Design review of a nanobody against Glycosyltransferase 2-like domain-containing protein

Target sequence: MKLSVIIPAHNEEDCISPTLESLVDKLELNNIDYEILVIADHCTDATESILEKFAVKNSRIKWAGNEKEAGFGMAVRAGLDLYTGDAAAIFMADSSDSPSDIVSYFRFIENGAECVFGSRFIKGSEVIDYPVHKLFLNRLVNFGIKLIFRHGYNDTTNAFKCYRREVIDGCRPFLSKHFNLTVEIPLKAFLRGYTFKIIPISWHNRKAGISKLKIKEMGSRYLFIIFYCVLEKLLSRGDYLRGR

Starting nanobody, numbered sequentially along the chain: EVQLVESGGGLVQAGGSLRLFCAASGFTFRYLAMAWLRQAPGKRREWVADIWKTGIARYADSVKDRFTISRDNAKNTVSLQMNSLKPEDTAIYFCARQESKIYDSDSRDEDSYKYWGQGTQVTVSS

Here is the predicted structure of the unmutated complex.
């Protein structure tokens, strides 16, 4: 079974090298059959030249550009169109996510899980340097999502998740162009009848104090995709369930 | 429509030099890896060199240190400078575009490429 680690990257020249090195070390140590696929999202710094140096020397590291409009969701979707593994994990380029947790994700996939969703907010989780105001907002949004969908998961907005190929294919087509894709995929997987395992994960704020989240713009995008998923739940009459 | 046009081939004495050119059109040139392959009589096309988006170049062992691949994104051209030519370098040289938009180190055989030029003949006399 092959794992594809999909890494969206925009101007990550300072972080991408240690991220790739740490991933390779952990995946090799655990004898995982893998590829690392980095999607460079309209980079203007040295990110792409660094990626080329890694990819030339290691056949398990691959990269491509996002040829469509810029956006986190567009970069992830480009990777989901290009990956070759039996399972796909989304991993952040800035080393916020732990390589040890990706190994845990893949072991659950190997043991029959269809999806593995990390939670930063359950027993055994570790979160370091999360700004308090963003933490509160994030917890509030996730609580609302949990109430609406009743899927039992408190970190739906977390980007770091792993899916079998069949789940990704069953959730197509994707609509989200931005970080709202992190909500779209797990909600579609739940609504369409795929199962998931929740595990504790570690998260570090590697870019302390830097925020690019425009609350009004991201709020409306989250609301749109949440509303879309509610409409699918109530009105689709099972048209998108797995196996249909 | 993808078009690749090779030029610069010819007859040259062993030890000589030649520079090949490839003009590309019909795609976003700067986003894709470009390659040179060659076909000797009675053989499959063999990978000679490629050059990736940011200018990282790779070479077959048989041509390393003698050939230099380069690209000009402003003119949409790829060139191959061939020095210290040997009779075994005699072949039709083809410019090719990477089939996949993924940069990886495994894309080396002729089955990795679908878009080819017509080729340019290089003949090295002893």
């Amino acid at each position: 079974m092959k794992l594809s680690v999909i890494i969206p990257a925009h101007n990550e020249e300072d972080c991408i090298s240690p991220t790739l090195e740490s991933l390779v070390d952990k995946l090799e140590l655990n004898n995982i059959d893998y590829e690392i696929l980095v999607i460079a999202d309209h980079c203007t710094d040295a990110t792409e030249s660094i990626l080329e140096k890694f990819a030339v020397k290691n056949s398990r590291i691959k990269w491509a550009g996002n040829e469509k409009e810029a956006g986190f969701g567009m970069a992830v979707r480009a990777g989901l169109d290009l990956y070759t593994g039996d399972a796909a994990a989304i991993f952040m380029a800035d080393s916020s996510d732990s390589p040890s947790d990706i190994v845990s994700y893949f072991r659950f996939i190997e043991n029959g899980a269809e999806c593995v969703f990390g939670s930063r907010f359950i027993k055994g989780s570790e979160v370091i340097d999360y700004p308090v105001h963003k933490l509160f907002l994030n917890r509030l949004v996730n609580f609302g999502i949990k109430l609406i969908f009743r899927h039992g998961y408190n970190d739906t907005t977390n980007a770091f998740k792993c899916y079998r190929r069949e789940v990704i294919d069953g959730c197509r087509p994707f609509l989200s162009k931005h970080f709202n894709l992190t909500v779209e995929i797990p909600l579609k997987a739940f609504l369409r009848g795929y199962t998931f395992k929740i595990i504790p994960i570690s998260w570090h704020n590697r870019k302390a104090g830097i925020s690019k989240l425009k609350i009004k713009e991201m709020g409306s995008r989250y609301l749109f995709i949440i509303f879309y998923c509610v409409l699918e739940k109530l009105l689709s009459r099972g048209d998108y369930l797995r196996g249909r | 429509e993808v078009q690749l046009v090779e030029s610069g081939g010819g007859l040259v004495q062993a030890g000589g030099s030649l520079r090949l050119f490839c003009a590309a059109s019909g795609f976003t040139f700067r986003y894709l890896a470009m390659a040179w392959l060659r076909q000797a009589p009675g053989k499959r096309r063999e990978w000679v060199a490629d050059i990736w988006k940011t200018g990282i170049a790779r070479y077959a062992d048989s041509v390393k240190d003698r050939f230099t691949i380069s690209r000009d994104n402003a003119k949409n051209t790829v060139s191959l400078q061939m020095n210290s030519l040997k009779p075994e370098d005699t072949a039709i040289y083809f410019c090719a575009r990477q089939e996949s938009k993924i940069y990886d180190s495994d894309s080396r055989d002729e089955d990795s490429y679908k878009y080819w030029g017509q080729g340019t003949q290089v003949t090295v006399s002893s």

All structures and effects here come from comparing computed predictions, not from measurements.

1. Y103M is a predicted loss for binding. In the nanobody's CDR3, Y103 rests against target W63, and their backbones share a hydrogen bond. With methionine, the nanobody has no reliable placement on the target. Methionine could make the same backbone bond, so the likely cost is losing a flat, rigid ring beside the tryptophan.

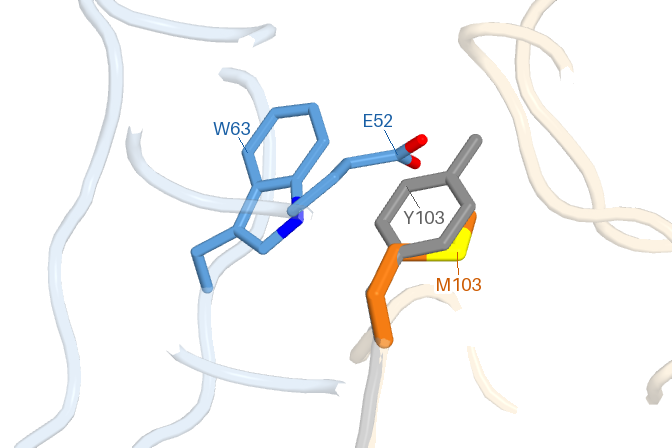
Y103M near target E52 and W63, with the old side chain in gray, the new one in orange and target residues in blue. The close-ups each come from a single predicted structure, whose polar contacts are dashed; the discussion ignores those that don't recur across predictions.

2. Y31H+S105D loosens the binder's predicted hold relative to the parent sequence. Binder Y31, in CDR1, has no steady target contact, while S105, in CDR3, only grazes target A55, V56, N58 and S59. The variant's pose is uncertain. An aspartate may be poorly suited to the nonpolar alanine and valine, but neither substitution is tested alone.

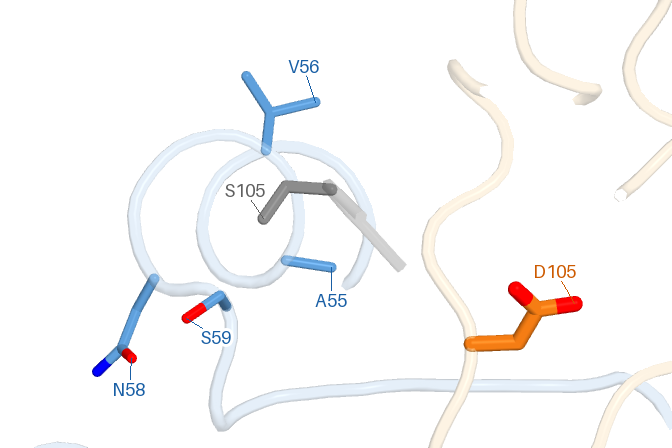
S105D laid onto the parent's pose, with target A55, V56, N58 and S59.

3. T54A against the parent sequence gives the variant the advantage in predicted binding. In CDR2, T54 touches E48, S49 and E52 on a target helix. Alanine gives up the S49 contact and a side-chain hydrogen bond to E52 but keeps its backbone bond, and binder G55 and I56 gain backbone bonds to the same glutamate. The smaller side chain seems to let the loop settle around it. T54A joins the parent sequence.

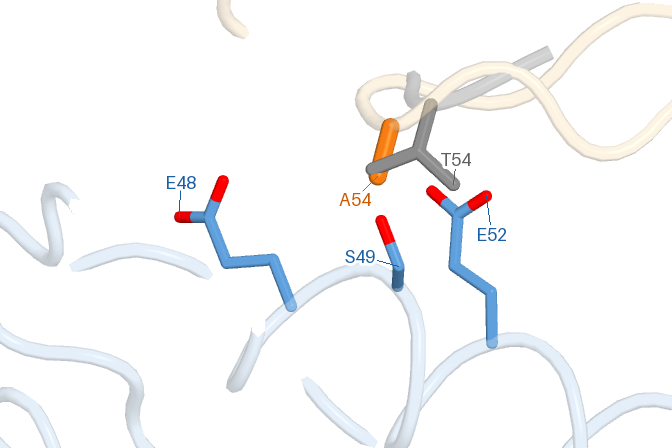
T54A beside target E48, S49 and E52.

4. A54V+Y103L+S105D is a large loss for predicted binding, leaving no dependable pose. Valine restores a branched side chain against target E48 and E52, leucine removes the ring beside target W63, and aspartate puts a charge where serine touches target V56. Each echoes an earlier unfavorable choice, though their shares cannot be separated.

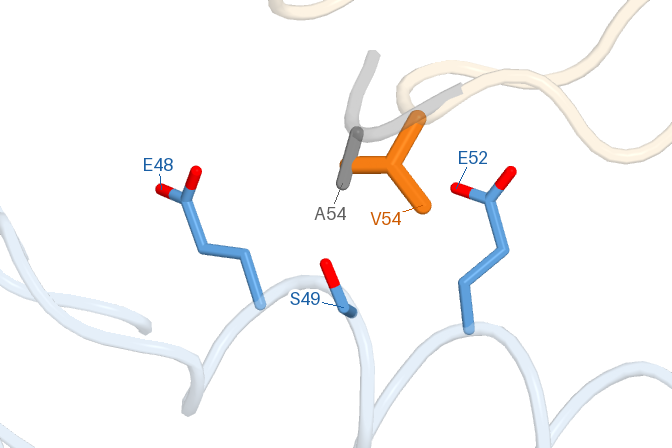
A54V beside target E48, S49 and E52.

5. With L32Y+K53P+A54E, the modelled hold is much looser and the pose unresolved. In the parent, binder L32 has no steady contact, but binder K53 forms a salt bridge with target E48 and a backbone hydrogen bond to target E52. Proline removes the charge and the backbone NH, while glutamate at 54 brings an acid toward two others. Either could plausibly dislodge CDR2.

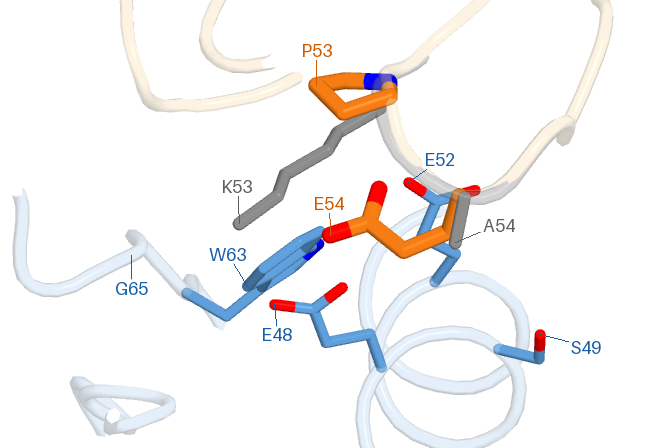
A54E and K53P laid onto the parent's pose, with target E48, S49, E52, W63 and G65.

6. Between K53W+I102W+S105Y and the parent sequence, predicted binding strongly favors the parent. All three positions already touch the target: binder K53 meets E48, E52 and W63, binder I102 meets K62 and L82, and binder S105 meets V56. The variant cannot be placed with confidence, perhaps because bulky aromatics crowd these occupied sites.

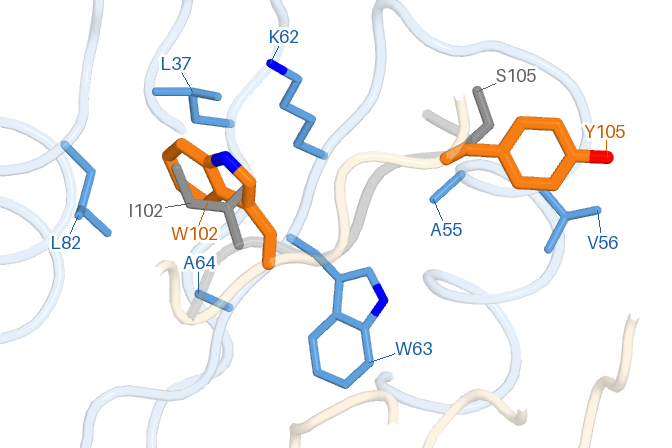
I102W and S105Y among target residues including V56, K62, W63 and L82.

7. I56T+Y103H is a large predicted gain for binding. Binder T56 keeps the backbone bond to target E52 and adds one from its hydroxyl, a good partner for a carboxylate, while losing contact with target K53. Binder H103 preserves both the backbone bond and the packing with target W63, consistent with a preference for an aromatic ring. Binder Y31 also now reaches target G65 and N66, hydrogen bonding to the latter's backbone. The credit belongs to the pair, and both are carried forward.

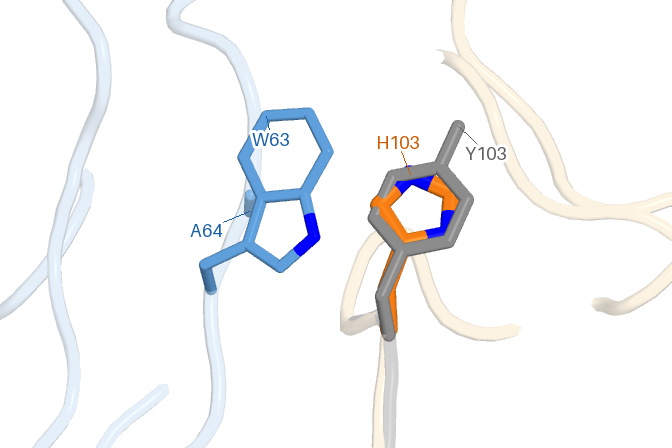
Y103H beside target W63 and A64.

8. T28S+L32Y+Q98A tightens the predicted hold. In CDR1, T28 only brushes target E67, whereas S28 sits against it and forms a hydrogen bond. Binder H103 and S105 gain bonds to the backbones of target W63 and A55, respectively, while binder Y31 and G55 lose theirs to target N66 and E52. Positions 32 and 98 have no steady target contact before or after, so serine offers the most direct explanation, but indirect effects remain possible. All three substitutions enter the parent sequence.

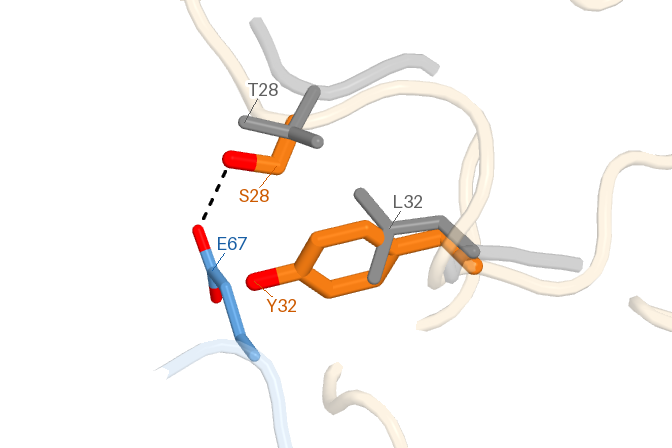
T28S and L32Y with target E67.

9. E99A+S107T+S112D against the parent sequence leaves the parent far ahead in computed binding. None of these CDR3 positions steadily touches the target in either design. Yet binder H103 loses its hydrogen bonds to target W63, and binder K53 loses its salt bridge to target E48, although CDR2 gains other contacts. A change in CDR3 shape may be shifting the interface from a distance.

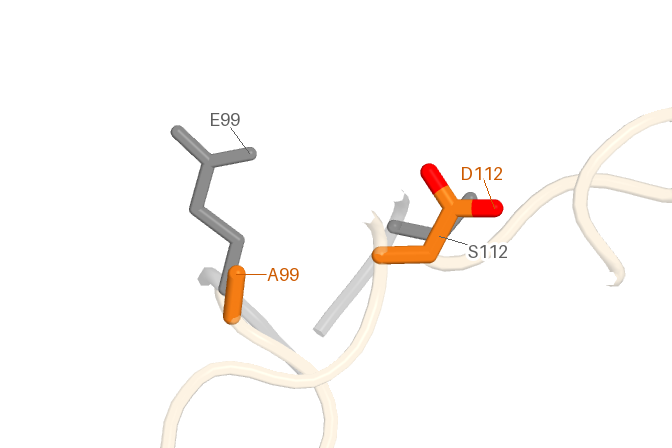
E99A and S112D, with no target residue close enough to draw.

10. K53S+D104S is roughly binding-neutral in the prediction. The serines forfeit salt bridges to target E48 and K62, but S53 keeps its backbone bond to target E52 and its contact with W63, and S104 still touches target K62. Binder R30 now pairs with target E48, and binder S105 bonds to the backbone of target S59, which may compensate. The parent sequence stays.

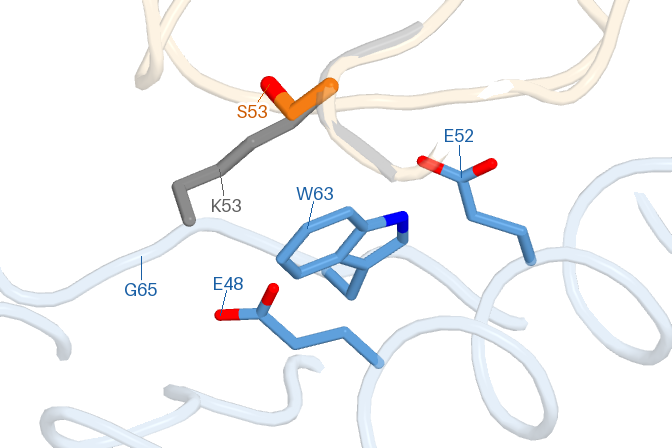
K53S with target E48, E52, W63 and G65.

11. With K101P, the expected hold is looser. Binder K101 forms a salt bridge with target E67, whereas proline leans on target L82. Binder Y32 replaces S28 in hydrogen bonding to E67, and binder Y31 and K53 gain bonds to the target backbone. However, the bridge from binder K53 to target E48 disappears, as does the backbone pairing of binder H103 with target W63. Both the missing charge and proline's constraint on the loop may contribute.

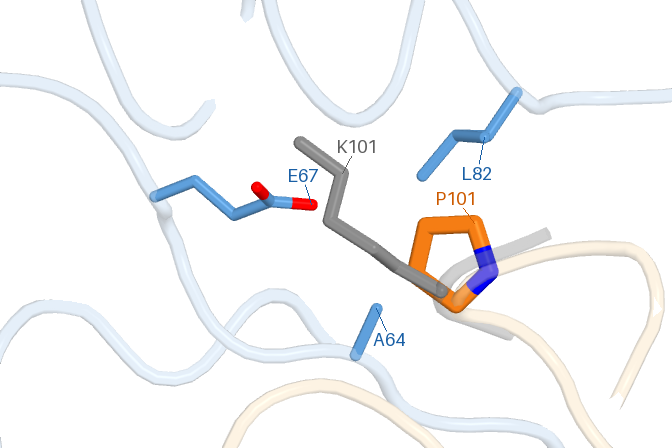
K101P with target A64, E67 and L82.

12. E99A+K101P+S112D against the parent sequence gives the parent the predicted binding advantage. Proline again trades the bridge to target E67 for contact with L82, and binder Y32 again takes over from S28. Target E48 loses its bridge to binder K53 and its contact with A54, pairing with binder R30 instead. The resemblance to trial 11 suggests that proline accounts for much of this. The contacts do not explain why the loss is milder than in trial 9.

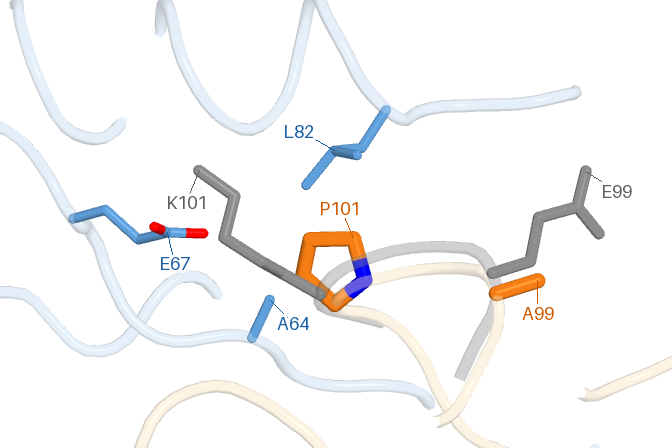
K101P and E99A with target A64, E67 and L82.

13. D104S is predicted to be about neutral for binding. As in trial 10, serine touches target K62 without the salt bridge, and binder S105 gains a bond to the backbone of target S59. The bridge appears replaceable, and the similar outcomes imply that adding K53S costs little. D104S is not kept.

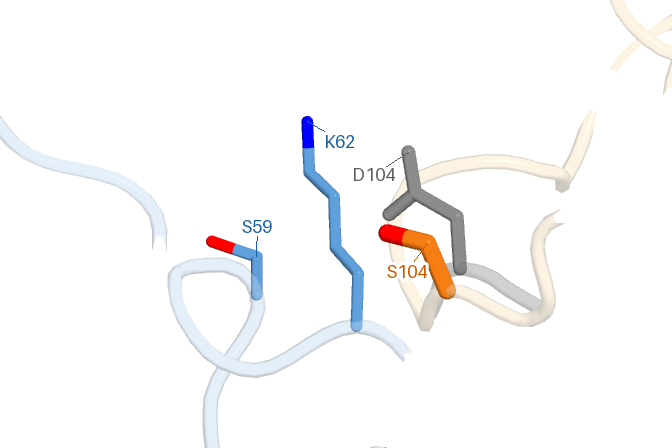
D104S with target S59 and K62.

14. S28T+W52Y+A54S makes the modelled hold much looser, with no trustworthy pose. Threonine replaces the serine that bonds to target E67, tyrosine offers less surface than binder W52 spreads over target E52, A55 and V56, and serine enlarges position 54 beside target E48 and E52. Any of these could hurt, and none is isolated.

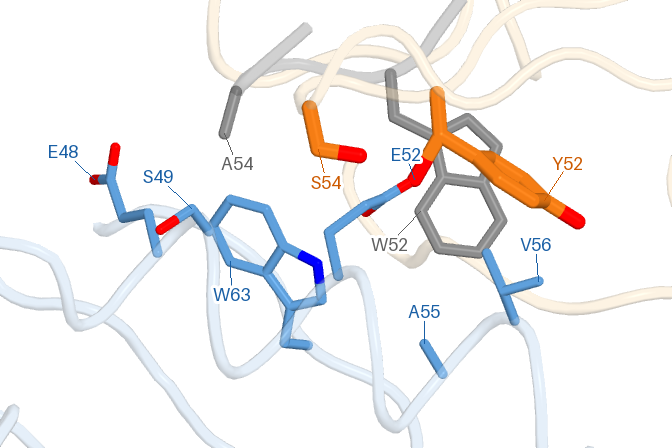
W52Y and A54S with target residues including E48, E52, A55 and V56.

The best design comes from trial 8 and carries T28S+L32Y+T54A+I56T+Q98A+Y103H. Its interface is confidently modelled, and its predicted binding is far better than that of the starting nanobody.

Final sequence: EVQLVESGGGLVQAGGSLRLFCAASGFSFRYYAMAWLRQAPGKRREWVADIWKAGTARYADSVKDRFTISRDNAKNTVSLQMNSLKPEDTAIYFCARAESKIHDSDSRDEDSYKYWGQGTQVTVSS

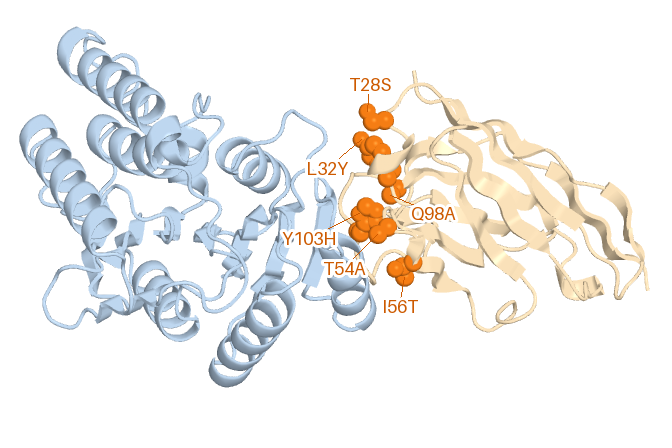
The final complex, with the target in pale blue, the binder in pale orange and side chains that differ from the start as orange spheres.

The predictions favor a CDR2 that surrounds target E52 with hydrogen bonds. Alanine at binder position 54 is the only individually demonstrated improvement. The best design pairs it with a hydroxyl at 56 and keeps the broad W52 ring against the helix. In CDR3, the predictions favor an aromatic residue at 103 whose backbone pairs with target W63, and lysine at 101 facing target E67. Aliphatic I102 and small, neutral S105 also look worth keeping, as do S28 and Y31 in CDR1 near target E67, though that evidence comes from combined substitutions. The charges at binder 53 and 104 appear dispensable when other contacts can form.

The predictions argue against methionine at 103, proline at 101 and threonine at 54. Less directly, they disfavor leucine at 103, other residues larger than alanine at 54, proline at 53, aspartate at 105, and bulky aromatics at 53, 102 and 105 together. CDR3 positions away from the target also call for care, since changing them can undo predicted contacts elsewhere.